The target is a DUF6314 domain-containing protein from Rhodobacterales.

Target sequence: MSKDSAVRQLSDFEGVWQITRKIIHADGTVARFNGTGTFVCVQSGLVYDESGALQFEMQRTDVSGAAELGPKITGTRRYFWDTPDDGSGADHVPVRFADGRAFHLVPLGGGDAAHWCDPDQYDVSYDFTQWPVWEAVWHVRGPRKDYVMTSQYCR

Starting nanobody, numbered sequentially: QVQLQESGGGLVQPGGSLRLSCAASGFDISDHNMYWVRQAPEKGLEWVSTILGGDGSTYYKESVKGRFTVSRDNAKNTLYLQMNSLKPEDAAQYYCATDDDWVPFGAPGYRGQGTQVTVSS

In silico complex, binder last:
């Protein structure tokens, strides 16, 4: 396949992805998510649905070193990834929440995006340099939240 | 925006009971997953219990099953943790949290200030 595929097209995302995700909170809470994300082609672009299970890492109970995982807690998310405008050569994908509100712009070449939701700052970095393995890293900070979410997608 | 305020902690003897409350504002708790987490001295935070939005399914850390009950009062927009048969190992600062709906699933990102539970004879 392509050896230098850092720049994507929206259609490259279509299909089913395996998701491995780790969430690390500044206060020490760690959780893991495993699931699938599916991009389905529609008139406006792609509809993204993810589903899977979250497990909190339990505090170590002795010197064994292995973290116990809690029970599986299921969950889902939906986003709309819209076709970029074709007039200006736009290289960013507008992403909307399930209710249609604007969220952020995914740079098709990878790199940074952000969303401000007062008082919280959401920063994300996309890495497509190992396609078809790709990564999104969210850094989220606010008065009552401070965490890093690392998601790896593969197929 | 989203605010969570925990209360109901205190000092209790082993075998005693406490009921923690988490008053929420800025969102409807009935539509969101709600979590209890705790932190003991010199330990990391650990997950204790979850109640799912919608159908209200509940999940518990194994060591608290049968002793703790998570519930909610949708009219008061308040989450509860009934803690019975308390043990010294349950002593911790307890926090409630909800999912951060903005990012992909898995971030119970909002939490309150916490409430202290102390268990001693």
């Amino acid at each position: 396949m392509s050896k230098d595929s850092a720049v994507r097209q929206l259609s490259d995302f279509e299909g089913v992805w395996q998701i491995t995700r780790k969430i690390i909170h500044a206060d020490g809470t760690v959780a893991r998510f495993n699931g699938t994300g599916t991009f389905v082609c529609v008139q406006s672009g792609l509809v993204y649905d993810e589903s899977g299970a979250l497990q909190f890492e339990m505090q170590r109970t002795d010197v064994s070193g292995a973290a116990e995982l809690g029970p599986k807690i299921t969950g889902t998310r939906r986003y709309f990834w819209d076709t970029p405008d074709d007039g200006s050569g736009a290289d960013h994908v507008p992403v909307r929440f399930a209710d249609g509100r604007a969220f952020h712009l995914v740079p098709l070449g990878g790199g940074d995006a952000a969303h401000w939701c007062d008082p919280d700052q959401y920063d994300v970095s996309y890495d497509f340099t190992q396609w078809p393995v790709w990564e999104a890293v969210w850094h989220v900070r606010g008065p009552r939240k401070d965490y890093v979410m690392t998601s790896q997608y593969c197929r | 925006q989203v605010q969570l305020q925990e209360s109901g902690g205190g000092l209790v003897q082993p075998g005693g009971s406490l009921r923690l409350s988490c008053a929420a504002s800025g969102f409807d708790i009935s539509d969101h997953n709600m979590y209890w987490v705790r932190q003991a001295p010199e330990k990391g935070l650990e997950w204790v219990s979850t109640i799912l939005g919608g159908d209200g399914s509940t999940y518990y850390k194994e060591s608290v099953k049968g002793r703790f009950t998570v519930s909610r009062d949708n009219a008061k927009n308040t989450l509860y943790l009934q803690m019975n048969s308390l043990k010294p190992e349950d002593a911790a600062q307890y926090y409630c949290a909800t999912d951060d709906d903005w990012v992909p699933f898995g971030a119970p990102g909002y939490r309150g200030q916490g409430t202290q539970v102390t268990v001693s004879s």

None of these binders was made or assayed, so all structures and binding effects are predictions.

## Variant 1

Trp102Gly/Pro104Ala/Tyr110His altered the binder's CDR3 loop. Trp102 had rested against target Phe97, Arg101, His115, Cys117 and Tyr122; Pro104 against Arg21, Tyr79, Trp138 and Met149; and Tyr110 against Lys145. Predicted affinity fell below that of the starting design.

Gly102 only grazed the target, Ala104 kept just Met149, and His110 shifted to Arg144. Neighboring binder residues lost three backbone hydrogen bonds. Reduced packing probably unsettled the loop, though no single substitution could be blamed.

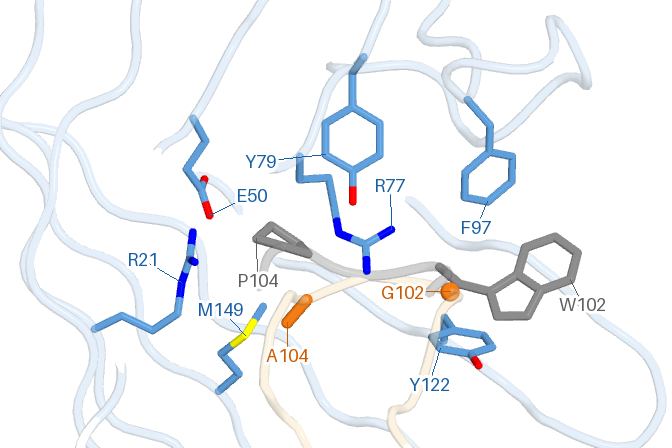
Trp102Gly/Pro104Ala near target Tyr79, Phe97 and Met149, with old side chains gray, new ones orange and target residues blue. Throughout, dashed lines are the polar contacts of just the one model drawn; the text counts only contacts that most of the models share.

## Variant 2

Pro104Asn replaced only the proline lying against target Arg21, Tyr79, Trp138 and Met149. It was expected to weaken binding greatly.

Asn104 retained only Met149, and nearby binder residues lost bonds to target Arg21 and Arg77. Proline's rigid, nonpolar ring probably both fitted this largely hydrophobic patch and held its neighbors in place.

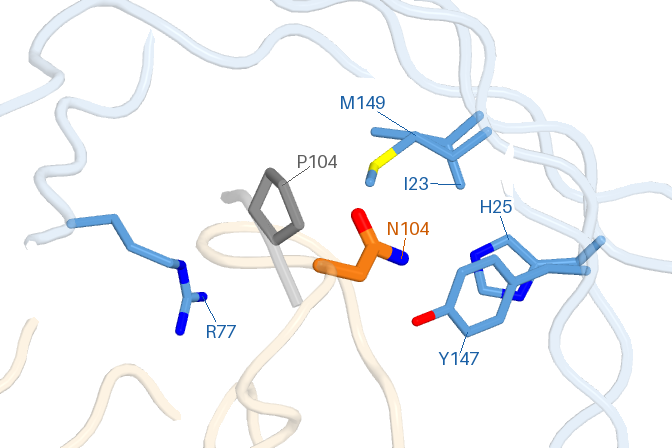
Pro104Asn near target Ile23, Tyr147 and Met149, with the old binder overlaid on the new pose.

## Variant 3

Trp102Lys/Val103Ile/Phe105Pro changed the residues around that proline, including the tryptophan beside target Phe97. Val103 had contacted target Tyr122, Trp138, Tyr147 and Met149, and Phe105 had contacted Phe33, Leu54, Thr74, Gly75 and Arg77. The modelled complex seemed more loosely bound.

Ile103 lost a backbone hydrogen bond to target Tyr79, Pro105 lost those to Arg21 and Glu50, and Lys102 approached the like-charged Arg101. Proline lacks a backbone NH, which may have contributed.

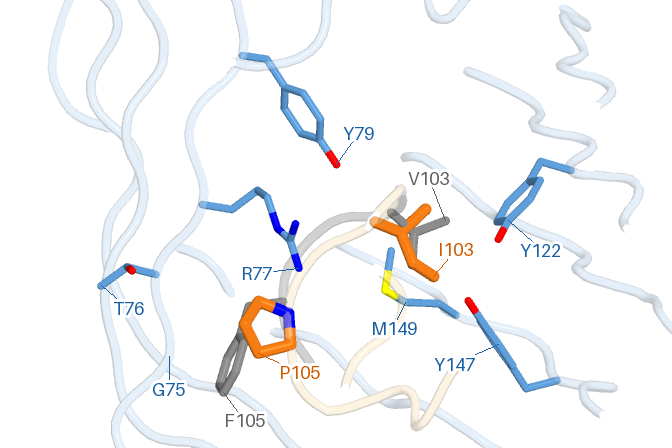
Val103Ile/Phe105Pro near target Gly75, Arg77, Tyr79 and Tyr122.

## Variant 4

Trp102Lys alone replaced the ring touching target Phe97, Arg101, His115, Cys117 and Tyr122. Predicted affinity rose above that of the start, making this the current lead.

Lys102 kept the backbone bond to target Tyr79 and the packing with Phe97, Cys117 and Tyr122, suggesting that its long aliphatic stem sufficed. Binder Asp99 took over Asp101's salt bridge to target Arg77, and Tyr110 reached target Asp120. Variant 3's setback therefore probably involved its other substitutions.

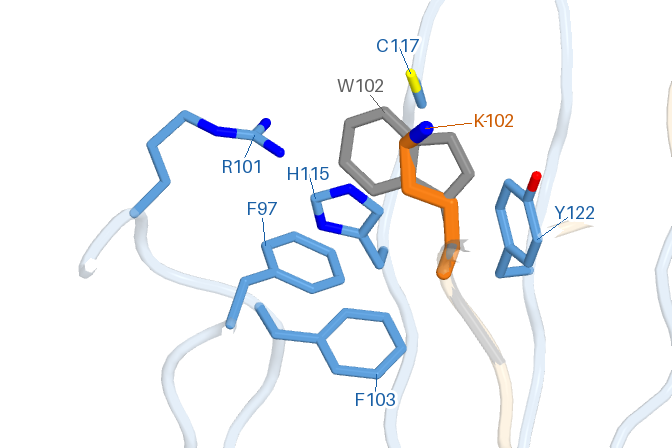
Trp102Lys among target Phe97, Arg101, Cys117 and Tyr122.

## Variant 5

Tyr59Leu changed a CDR2 residue that leaned on target Ile73. It was expected to improve binding and was carried forward.

Leu59 touched both Pro71 and Ile73, a nonpolar target patch that plausibly suited it. Binder Asp99 and Tyr110 also changed contacts, so the benefit may not have been local.

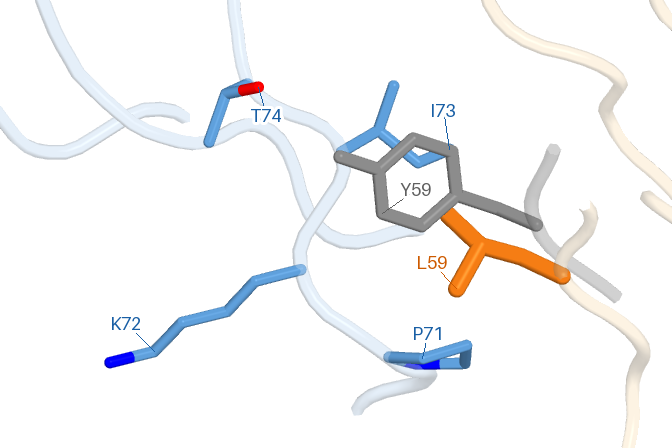
Tyr59Leu beside target Pro71, Lys72 and Ile73.

## Variant 6

Asp100Tyr/Gly106Lys/Pro108Leu changed three CDR3 positions. Asp100 had hydrogen-bonded to target Arg77, Tyr122 and Tyr147 and formed a salt bridge with Lys145. Gly106 had made little contact, and Pro108 had touched target Phe56. The modelled complex seemed far more loosely bound.

Tyr100 lost all those bonds, while Lys106 packed against target Ile23, Tyr147 and Met149, and Leu108 added Thr29. Losing the aspartate's network and placing a charge on nonpolar surface were both plausible costs.

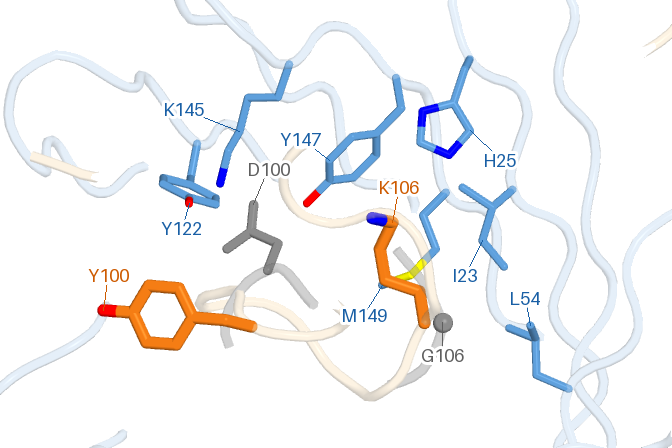
Asp100Tyr/Gly106Lys near target Ile23, Tyr122, Lys145 and Tyr147.

## Variant 7

Pro108Leu alone replaced the proline against target Phe56. Predicted affinity stayed about level with the current lead, which was retained.

Leu108 kept Phe56 and gained packing and a backbone hydrogen bond with target His25, to no clear benefit. This pointed to the other two substitutions as the likelier trouble in variant 6.

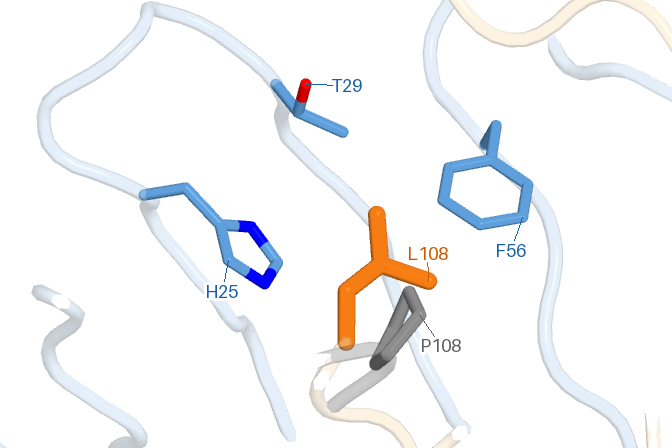
Pro108Leu beside target His25, Thr29 and Phe56.

## Variant 8

Phe105Ile removed the ring lying across target Phe33, Leu54, Thr74, Gly75 and Arg77. It was expected to weaken binding.

Ile105 preserved the backbone bonds to target Arg21 and Glu50 but traded packing with Leu54 and Thr74 for Glu50 and Thr76. A flat aromatic ring probably covered this surface better than a short, branched chain.

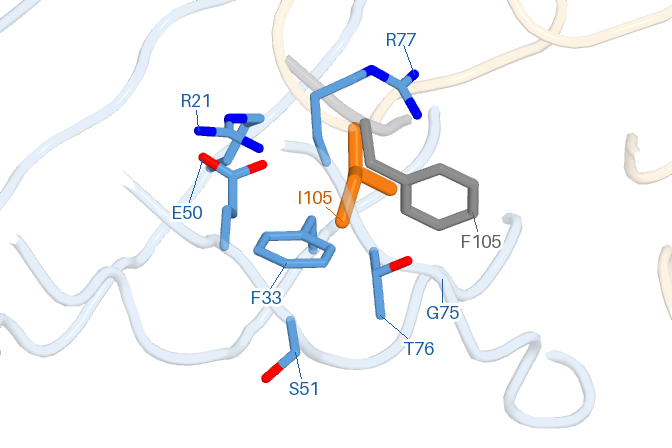
Phe105Ile among target Phe33, Glu50, Gly75 and Arg77.

## Variant 9

Asp101Ser changed a CDR3 residue that only brushed target Arg77 and Phe97. The modelled complex seemed about as tightly bound, and the substitution was not kept.

Ser101 made a backbone hydrogen bond to Arg77. The acidic side chain appeared dispensable here.

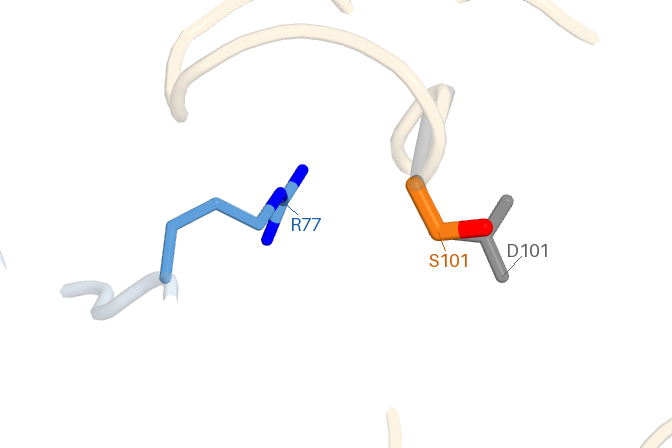
Asp101Ser beside target Arg77.

## Variant 10

Val103Glu/Pro104Met/Gly109Glu replaced two residues seated against target Trp138 and Met149, plus a glycine near target Arg144 and Lys145. Predicted affinity sank far below that of the current lead.

The binder could not be placed reliably, so no contacts explained the result. Burying a charge and losing proline's rigidity were possible causes.

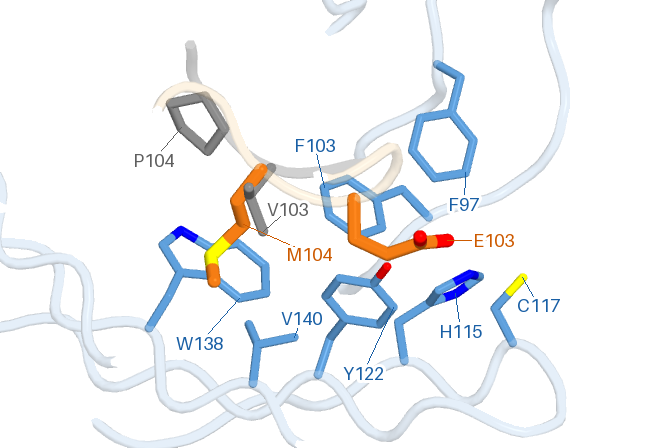
Val103Glu/Pro104Met overlaid on the earlier pose, near target Tyr122, Trp138 and Val140.

## Variant 11

Leu52Ser/Leu59Tyr/Pro108Leu combined CDR2 and CDR3 changes. Leu52 had skimmed target Ile73, Leu59 had contacted Pro71 and Ile73, and Pro108 had touched Phe56. The combination was expected to improve binding and became the current lead.

Ser52 stayed peripheral, Tyr59 packed against target Lys72 and Ile73, and Leu108 engaged His25 and Thr29. Binder Asp99 and Tyr110 regained bonds to target Arg77 and Asp120, respectively. Leucine had earlier beaten tyrosine at 59, Pro108Leu alone had been neutral, and Leu52Ser was not isolated, so the source of the gain remained unclear.

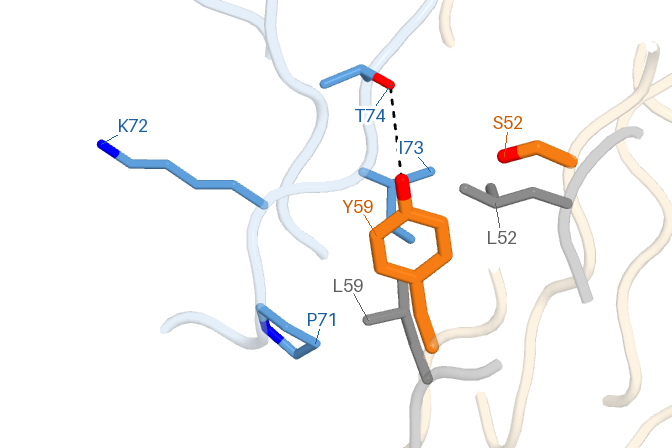
Leu52Ser/Leu59Tyr near target Pro71, Lys72, Ile73 and Thr74.

## Variant 12

Asp99Leu/Val103Ala/Phe105Ile replaced the salt-bridge partner of target Arg77, the valine against Trp138 and the ring over Phe33. The modelled complex seemed more loosely bound.

Leu99 exchanged the bridge for contact with target Leu54. Ala103 kept its backbone bonds but packed only against target Tyr122, and Ile105 behaved as in variant 8. Since Phe105Ile was unfavorable alone, the cost of the other two was uncertain.

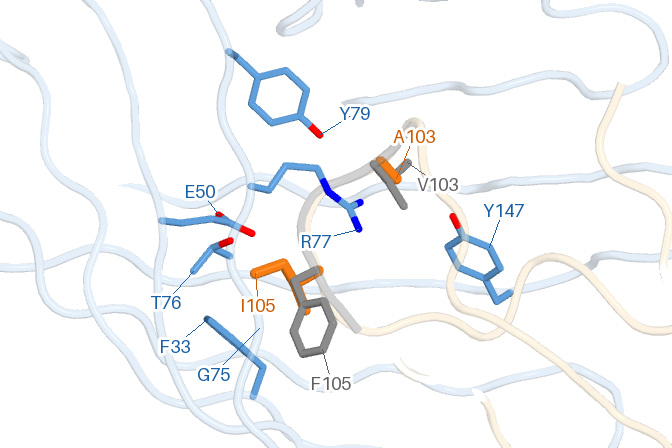
Val103Ala/Phe105Ile near target Phe33, Arg77, Tyr79 and Tyr147.

## Variant 13

Leu108Tyr enlarged the residue against target His25 and Thr29. Predicted affinity remained about level, and leucine stayed.

Tyr108 added packing with target Phe56 and hydrogen bonds to Asp27 and Thr29. Its backbone bond to His25 disappeared, as did binder Leu45's to Thr29, perhaps cancelling those gains.

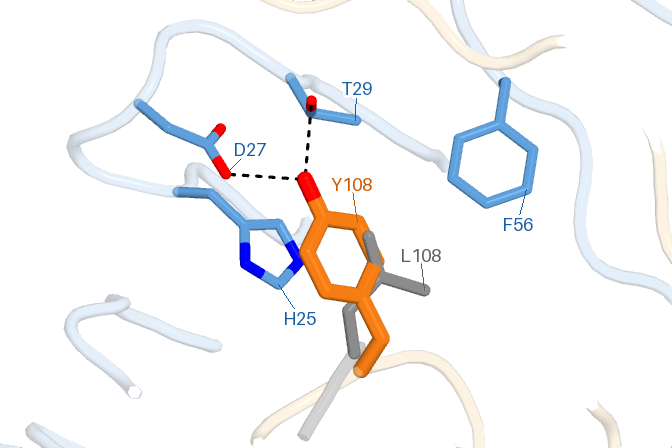
Leu108Tyr beside target His25, Asp27, Thr29 and Phe56.

## Variant 14

Asp100Ser/Pro104Gln/Leu108Phe replaced the aspartate paired with target Lys145, the proline against Tyr79 and the leucine against His25. It was expected to weaken binding greatly.

Ser100 made no stable contact, Gln104 left target Arg21 and Tyr79 for Tyr122 and Tyr147, and Phe108 added Phe56. Given the tolerance seen at 108, the first two substitutions were the likelier causes.

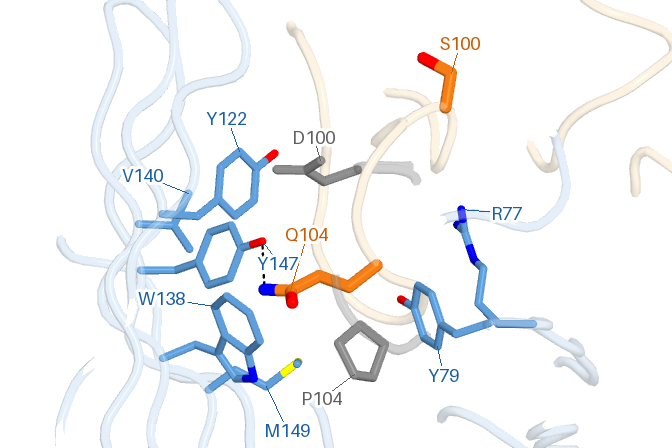
Asp100Ser/Pro104Gln near target Tyr79, Tyr122, Trp138 and Tyr147.

## Variant 15

Thr50Ile changed a CDR2 residue touching target Ile73. The modelled complex seemed more loosely bound.

Ile50 still touched Ile73, but binder Trp47 no longer did, and binder Leu45 lost backbone bonds to target Asp27 and Thr29. The extra bulk may have displaced these framework residues.

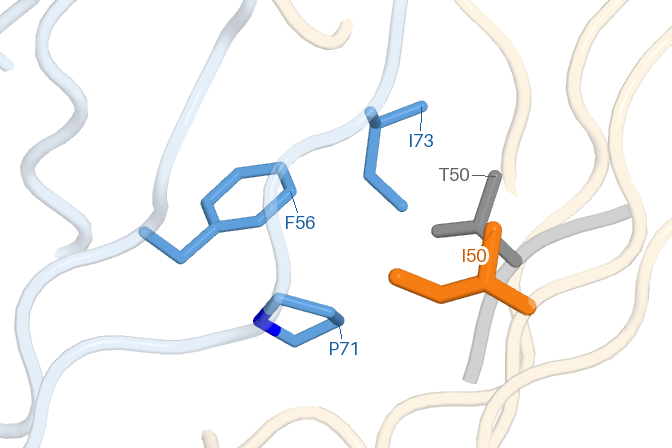
Thr50Ile near target Phe56, Pro71 and Ile73.

## Variant 16

Phe105Tyr added a hydroxyl to the ring against target Phe33 and Leu54. Predicted affinity roughly matched that of the current lead, and phenylalanine stayed.

Tyr105 preserved the contacts and added hydrogen bonds to the backbone of target Ile73 and Thr74. The ring seemed to matter most; the new bonds may only have repaid the cost of stripping water from the hydroxyl.

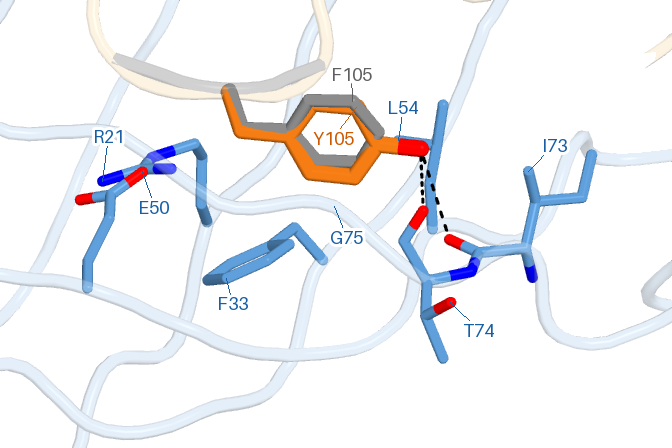
Phe105Tyr among target Phe33, Leu54, Ile73 and Thr74.

## Variant 17

Ser52Phe/Asp99Gln/Asp100Trp changed a serine near target Ile73 and the aspartates paired with target Arg77 and Lys145. It was expected to weaken binding greatly.

Phe52 packed against Ile73, but Gln99 and Trp100 scarcely reached the target. Binder Asp101 picked up bonds to target Arg77 and Tyr122, apparently too little to replace the lost polar network.

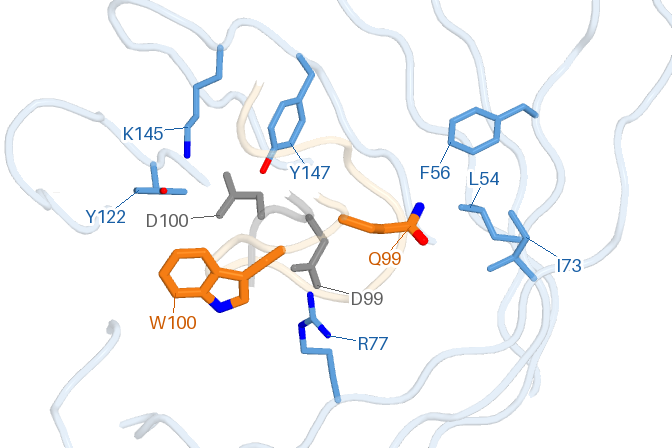
Asp99Gln/Asp100Trp near target Arg77, Tyr122, Lys145 and Tyr147.

## What the predictions favored

Variant 11 was the best overall, with predicted binding far better than the start. Its net substitutions were Leu52Ser/Trp102Lys/Pro108Leu.

Final sequence: QVQLQESGGGLVQPGGSLRLSCAASGFDISDHNMYWVRQAPEKGLEWVSTISGGDGSTYYKESVKGRFTVSRDNAKNTLYLQMNSLKPEDAAQYYCATDDDKVPFGALGYRGQGTQVTVSS

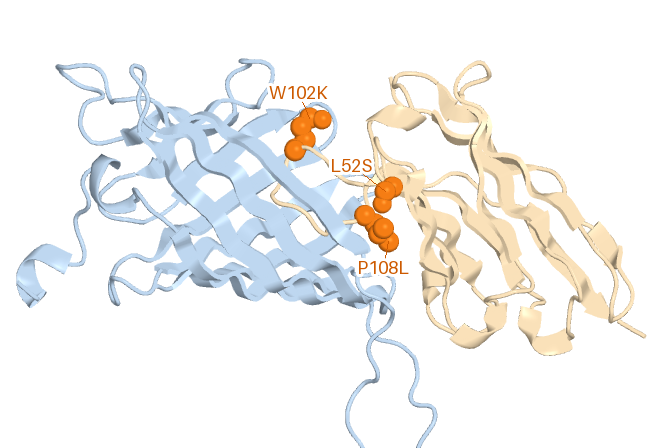
The final complex, with the target pale blue, the binder pale orange and side chains differing from the start as orange spheres.

CDR3 carried most of the modelled interface. The predictions favored proline at 104 against target Tyr79 and Trp138, and an aromatic ring at 105 over Phe33 and Leu54. Evidence from combined substitutions also supported aspartate at 100, facing target Tyr122, Lys145 and Tyr147, and nonpolar valine at 103. Lysine was preferred to tryptophan at 102, while 101 and 108 tolerated change.

Outside CDR3, binder Trp47, Thr50 and tyrosine or leucine at 59 covered target Ile73, and Leu45 bonded to target Asp27 and Thr29. The predictions argued against replacing binder Pro104 or Asp100, removing the ring at 105, or putting the bulkier isoleucine at 50.